# Refining a minibinder against a hemerythrin-like protein

The target was a hemerythrin-like domain-containing protein from an unclassified Brevundimonas. Its binding site was a mostly helical surface, with small and hydrophobic side chains bordered by charged ones.

Target sequence: MDIRALRCEHPVIIDRFSVLGGLCGRIRTRDDAHEARRLVADVDLLLVPHLTSEDAELYPLLMNASDERLRTLGAEASDSVGKLLEIWVRFRDHWTATAILADPPRFASATAGILAVLSVRVAMEEDSLYPAAEAEARFGGRVHDAA

Starting binder sequence: MSEKLRRLFEELKRAVAKPNPDAREVGRALMAFLEEFISSPPSEVSNAFAAAFKAVFPEVVERIYYGRKRRKAQ

Folding the sequences together gives this model.
């Protein structure tokens, strides 16, 4: 797990998602819906591997740490925003270009909601989870330095 | 609008409106609301409701992400 890489991916993912969000206000034609669908695919390409890596590595690292404060931190974050990947996959699979064109306001609202969840998750990761995981690696290094 | 969606929306608004909102509490309320919103049939979520719900999401971003950054900078 490369926390530095994960942190660097955040602004790229948020920028791409924000571009999608900006398009939502102007979806009127079939071409607009197809453009929105291409942006959904662009976000999917970035977001799914990022969240998959975090769900498989970051959260278990914290939740299995020897320090009870880290275990609590990871468990509470997972309980809060841990289902973001599941929600994204459901959104992605539902909102085909045809579905988007049929109901642009609902697509726009769902898009904004997912971006809000992502922003909360990014805030928690950057403010708390990533620093905790980096500290665990340093302390784990000390533990692993047995002669 | 369904009663469940209205209740979840009000819980989200209350969590965000606190003087020092907690990201974990807001995230939980937001996730619960969003999951219900995405799963609801069109008959339970009108375009007017969708627009009203969308207005709260930028407030979440402002209060949780940008508001926390400003407080830390002070």

The 74-residue binder met this site with helix 2, helix 3 and the loop between them. All structures and binding outcomes described here were computed, not measured. Each round changed the incumbent, the best design so far, and only a predicted improvement replaced it.

## Helix 2 and the loop

In round 1, the model suggested that Gly27Arg with Ser40Glu left affinity far lower than before. Gly27 had only grazed the target, whereas the arginine lay against target Val120 and Met124, and nearby backbone hydrogen bonds to target Ser80 disappeared. Position 40 ceded its backbone bond with target Arg106 to binder Pro41. Crowding at 27 or a disturbed loop could have been responsible.

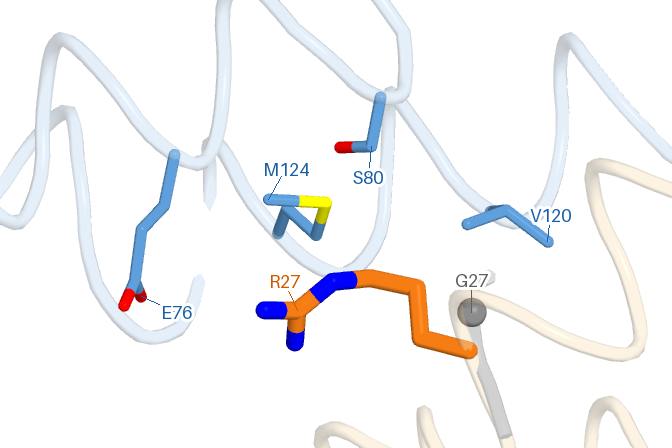
Gly27Arg, with the old binder laid onto the new pose, the old side chain gray, the new one orange, and target Glu76, Ser80, Val120 and Met124 blue. Each close-up shows one of several predicted models, with close polar atoms joined by dashes; a bond that most other predictions lack is treated as absent in the text.

## Along helix 3

Once Val60Ile was made in round 2, the binder was expected to grip about as tightly as the incumbent. Either side chain rested on target Ala116, so the extra carbon found no new partner.

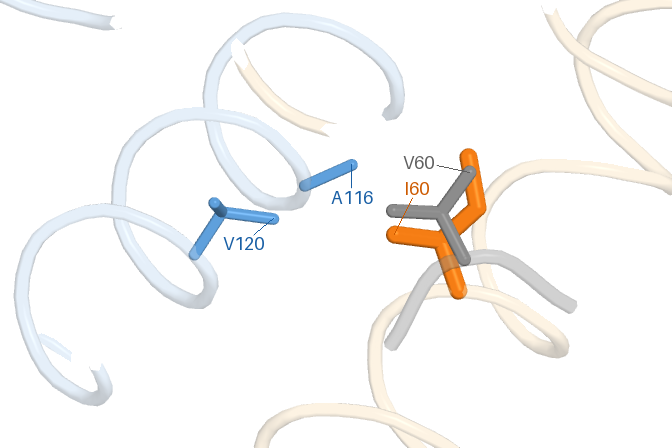
Val60Ile beside target Ala116 and Val120.

Round 3 combined Val60Ile with Lys69Leu, rendering the binder neither more nor less potent in predicted binding. Ile60 again met target Ala116, and neither lysine nor leucine at 69 made lasting contact with the target.

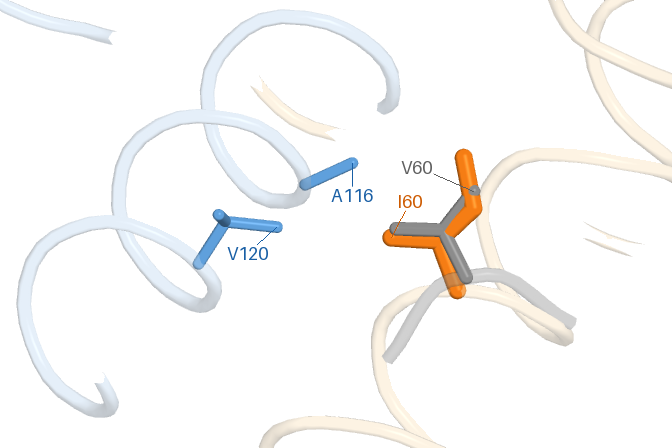
Val60Ile in round 3, with target Ala116 and Val120.

For round 4's Asn47Met and Lys54Arg variant, the modelled interface bound no differently. Met47 stayed on target Pro105, and Arg54, long and positive like lysine, stayed on target Ala108 and Ser109. Helix 2 shed some packing at no evident cost.

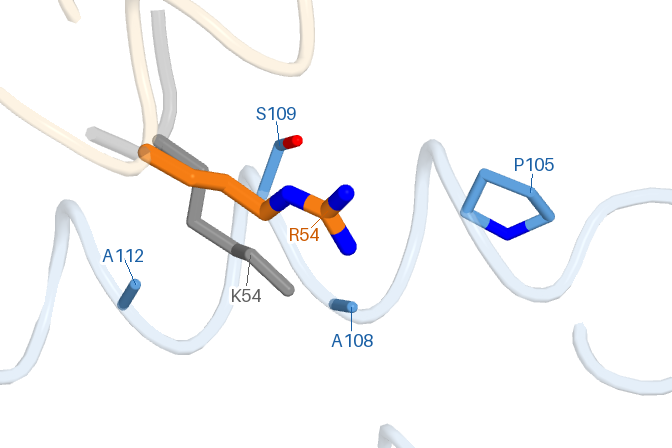
Lys54Arg with target Pro105, Ala108, Ser109 and Ala112.

## The central faces of both helices

In round 5, Arg24Tyr with Leu30Asp was predicted to be severely detrimental to binding. Tyr24 reached target Leu73 but could not keep the salt bridge to target Glu76. Leu30 had covered target Ala116 and Val117; aspartate instead put a charge against target Val117 and Val120, where shedding water would probably be costly. The whole binder shifted, and helix 3 lost contacts.

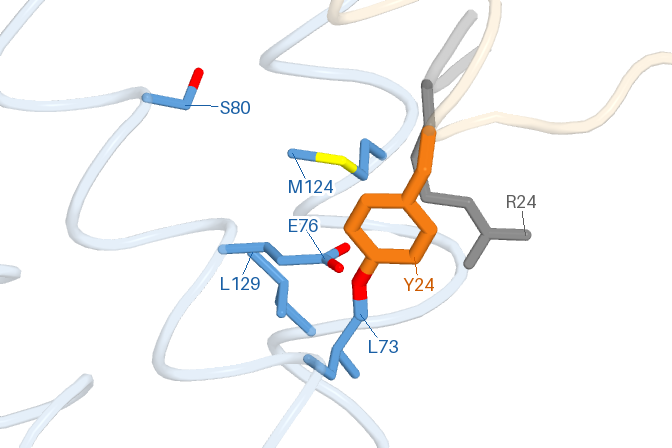
Arg24Tyr among target Leu73, Glu76, Ser80 and Met124.

Round 6 brought Phe57Tyr and Tyr65Leu, and the model suggested that affinity stayed about where it was. Tyr57 kept target Ala116 while trading target Ala112 and Gly113 for Leu115, and position 65 moved from target Val122 to Ser119. Binder Phe53 took over target Gly113, perhaps offsetting packing lost elsewhere on helix 3.

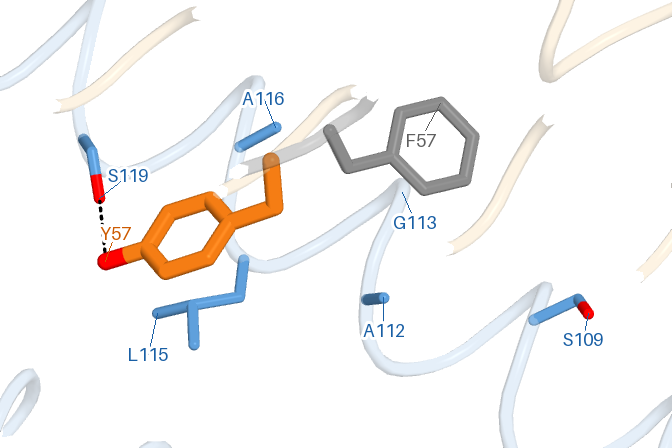
Phe57Tyr with target Ala112, Gly113, Leu115 and Ala116.

With Leu34Val and Ser40Ala in round 7, the binder was expected to grip more tightly than the incumbent, and both changes were carried forward. Leu34 had touched target Ile87, Gly113 and Ile114; the shorter valine settled on target Gly113 and Val117. Ala40 preserved the backbone bond to target Arg106, which needs no hydroxyl. Valine may have fitted more comfortably, but neither change was tested alone.

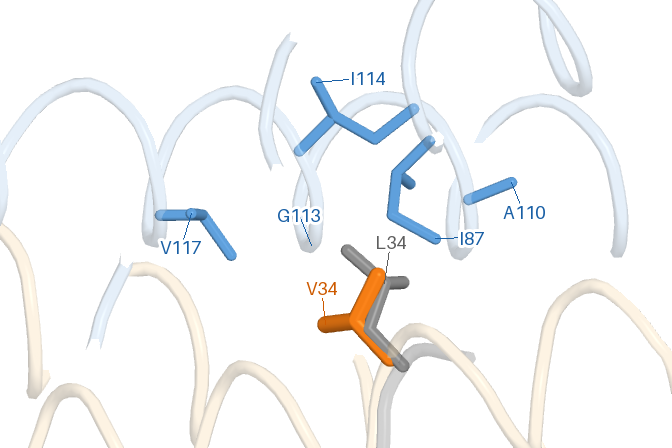
Leu34Val with target Ile87, Gly113, Ile114 and Val117.

In round 8, Ala23Ser and Phe37Gln rendered the binder less potent in predicted binding. Ser23 still met target Met124. Gln37 retained the backbone bond to target Arg106 but lost the ring's packing on target Ser109 and Ala110, and binder Ala50 lost its bond to that serine. These small target residues seemed to suit a broad, nonpolar cover.

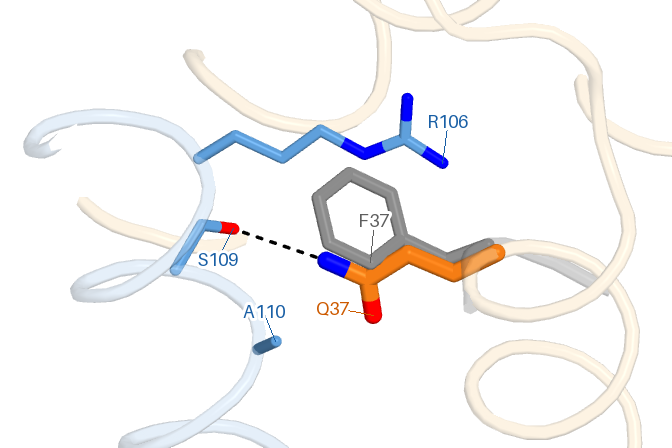
Phe37Gln beside target Arg106, Ser109 and Ala110.

For the Met31Tyr and Phe57Met variant of round 9, computed binding was about the same. Tyr31 added contact with target Ser80 and Ile87 and a hydrogen bond to the backbone of target Val117, while Met57 kept the ring's partners. However, binder Arg28 lost its salt bridge to target Asp79, and the backbone bonds to target Ser80 broke. Gains and losses may have cancelled.

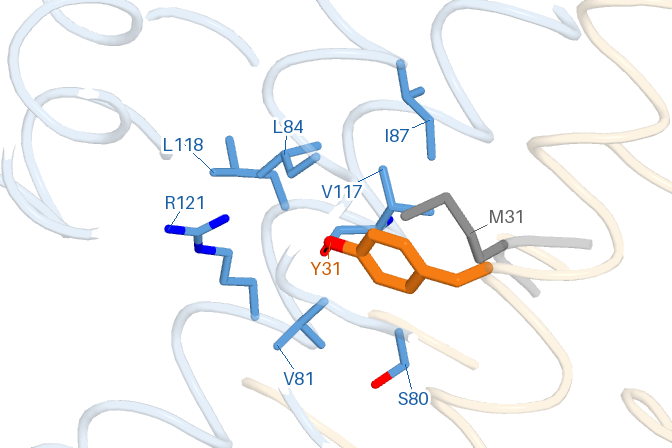
Met31Tyr among target Ser80, Val81, Leu84, Ile87 and Val117.

Glu35Asp with Val60Leu, in round 10, was detrimental to predicted binding. Asp35 kept the salt bridges to target Lys83 and Arg90 and drew away from the like charge of target Glu86. Leu60 lost contact with target Ala116, which valine and isoleucine had held. That hinted at a preference for side chains branching near the backbone, though the pairing left the cause open.

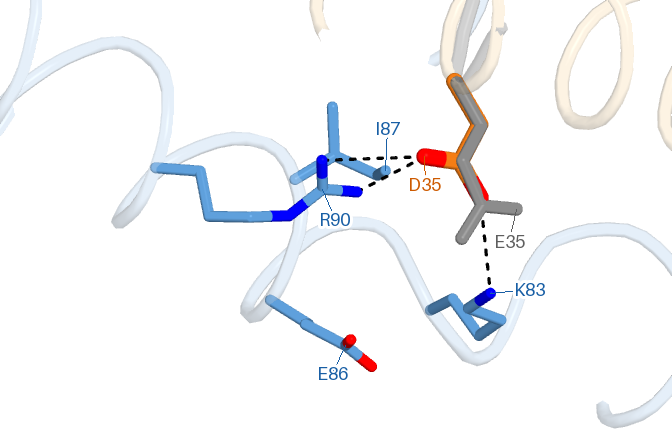
Glu35Asp with target Lys83, Glu86, Ile87 and Arg90.

In round 11, the model suggested that Leu30Met with Ala40Gly left affinity much lower. Met30 retained target Ala116 and Val117, but Gly40 let go of target Arg106, and binder Arg28 lost its salt bridge to target Asp79. Glycine may have loosened the loop, and flexible methionine may have filled leucine's place less well.

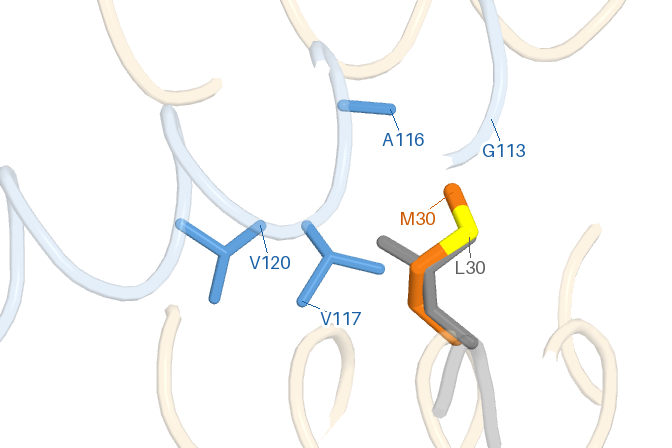
Leu30Met against target Gly113, Ala116, Val117 and Val120.

Once Ile38Phe and Ala50Leu were made in round 12, the binder was expected to hold the target more tightly, and this design became the incumbent. Ile38 had leaned on target Ile87, whereas the ring reached target Phe91, Ala110 and Ile114. Leu50 kept the backbone bond to target Ser109 and added packing against target Pro105 and Arg106. Both larger side chains plausibly buried more nonpolar surface.

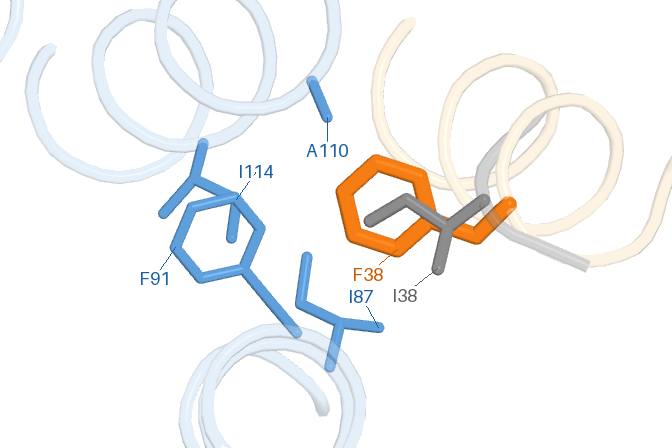
Ile38Phe with target Ile87, Phe91, Ala110 and Ile114.

Round 13's Ala23Thr and Leu30Trp rendered the binder far less potent in modelled binding. Thr23 added target Val120, and Trp30 kept leucine's partners while hydrogen bonding to the backbone of target Gly113. Yet binder Val34 came off that glycine, and the backbone bonds to target Ser80 vanished. The bulky indole may have made its contacts at its neighbours' expense.

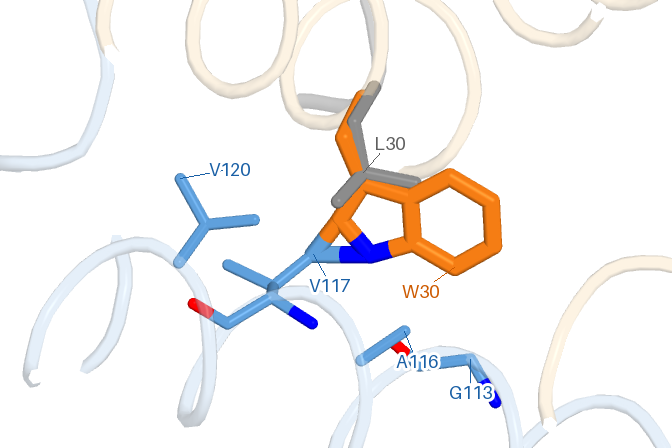
Leu30Trp against target Gly113, Ala116, Val117 and Val120.

## The start of helix 2 and the middle of helix 3

For round 14's Arg24Ile and Ala40Leu variant, the interface was predicted to bind no differently. Ile24 replaced the salt bridge to target Glu76 with packing and kept the backbone bond to target Ser80, while Leu40 kept its own to target Arg106. The salt bridge thus appeared dispensable, making Leu30Asp the likelier culprit in round 5.

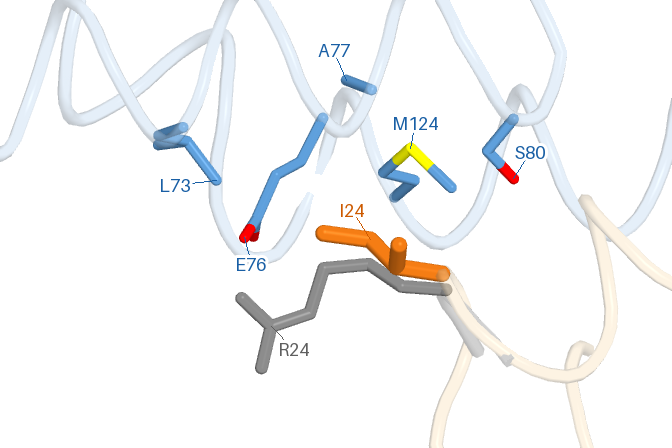
Arg24Ile among target Leu73, Glu76, Ser80 and Met124.

In round 15, the model suggested that Pro58Asn left affinity higher than before, and the change was kept. Proline had made no lasting contact, and asparagine merely brushed target Ala112, so direct contact explained little. Proline lacks the backbone NH that a helix uses for hydrogen bonding, and removing it may have let helix 3 settle. Binder Asn47 and Leu50 gained packing on target Pro105 and Ser109 respectively, although binder Ala23 and Val61 lost some.

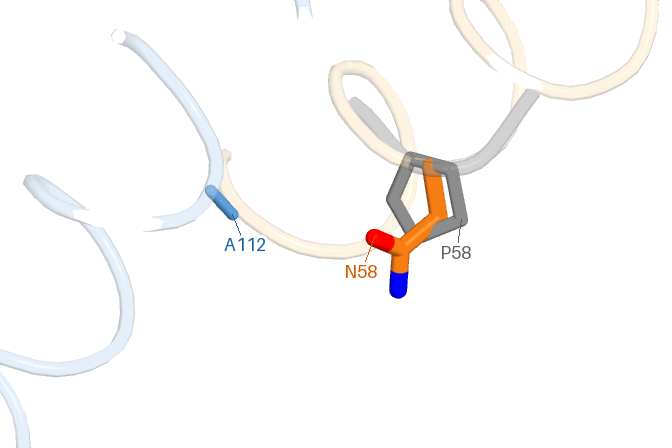
Pro58Asn near target Ala112.

With Ala23Ser alone in round 16, the expected grip was about as tight as the incumbent's. Both residues only skimmed the surface around target Val120 and Met124. The backbone bonds to target Ser80 were lost without evident penalty, so their loss alone probably did not explain earlier setbacks. Though obtained on a later design, this result also pointed to Phe37Gln as the trouble in round 8.

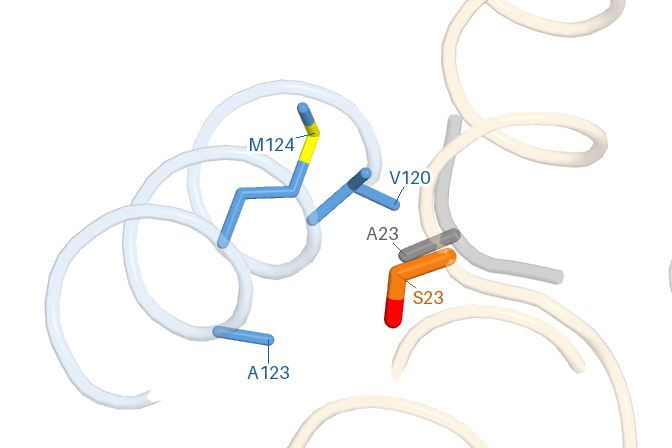
Ala23Ser near target Val120, Ala123 and Met124.

Phe53Asp and Phe57Leu, in round 17, rendered the binder less potent in predicted binding. Asp53 hydrogen bonded to target Ser109, which Phe53 had scarcely reached. However, binder positions 50 and 57 lost their packing on that serine, and binder Asn47 left target Pro105. The new polar bond apparently did not repay the lost packing or the cost of bringing a charge into the interface.

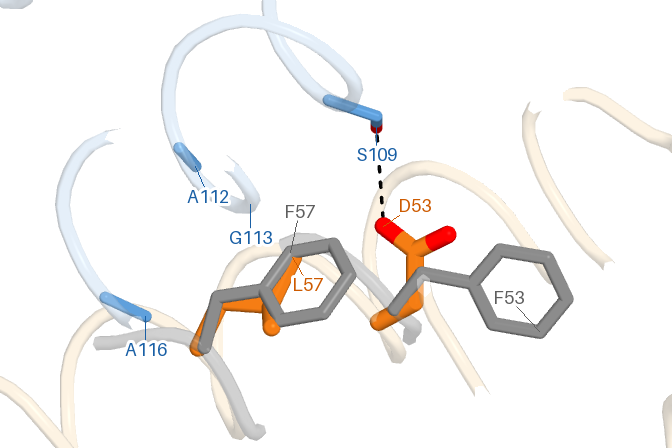
Phe57Leu and Phe53Asp with target Ser109, Ala112, Gly113 and Ala116.

For the Ala23Asp variant of round 18, the computed interface bound no differently. Aspartate sat more closely on target Met124 than alanine had, but also approached the like charge of target Asp127. These effects may have balanced, or mattered little at the rim.

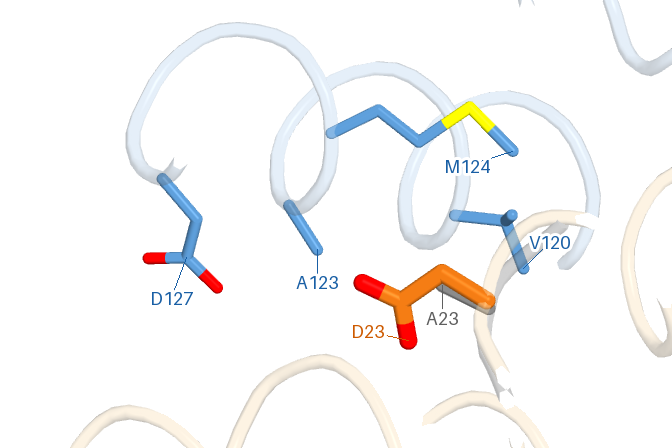
Ala23Asp near target Val120, Ala123, Met124 and Asp127.

## The whole interface

The best design came from round 15 and carried Leu34Val, Ile38Phe, Ser40Ala, Ala50Leu and Pro58Asn. It was predicted to bind far better than the starting design, with a confidently modelled interface.

Final binder sequence: MSEKLRRLFEELKRAVAKPNPDAREVGRALMAFVEEFFSAPPSEVSNAFLAAFKAVFNEVVERIYYGRKRRKAQ

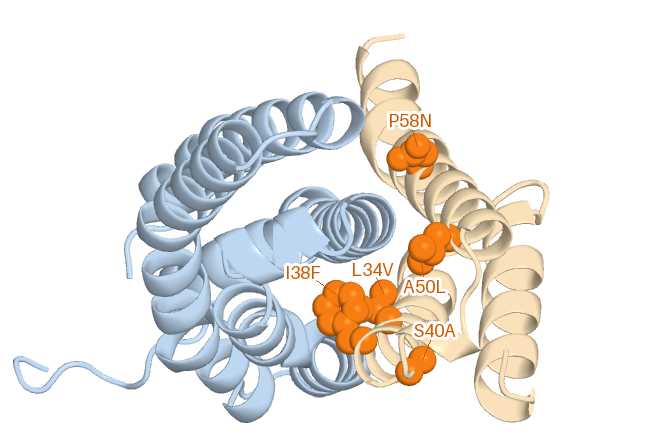
The final complex, with the target pale blue, the binder pale orange and the side chains that differ from the start as orange spheres.

Against this target, the predictions favored nonpolar side chains sized to their places. On binder helix 2, that meant leucine at 30 over target Ala116 and Val117, compact valine at 34 over target Gly113, and phenylalanines at 37 and 38 around target Ala110. On helix 3, it meant leucine at 50 by target Pro105, valine or isoleucine at 60, and asparagine rather than proline at 58. Of these preferences, only the last rested on an isolated gain.

The favored loop kept its backbone bond from position 40 to target Arg106, as serine, alanine and leucine did. At the edges, binder Glu35 paired with target Lys83, and binder Arg68 and Lys72 with target Asp127, although the need for those charges went untested. Binder positions 23, 24, 31 and 57 allowed some variety.

The predictions disfavored designs with arginine at 27, aspartate, methionine or tryptophan at 30, glutamate or glycine at 40, polar replacements for the rings at 37 and 53, or Asp35 together with Leu60. Each warning came from paired changes, but the most consistent was to leave binder Leu30 alone.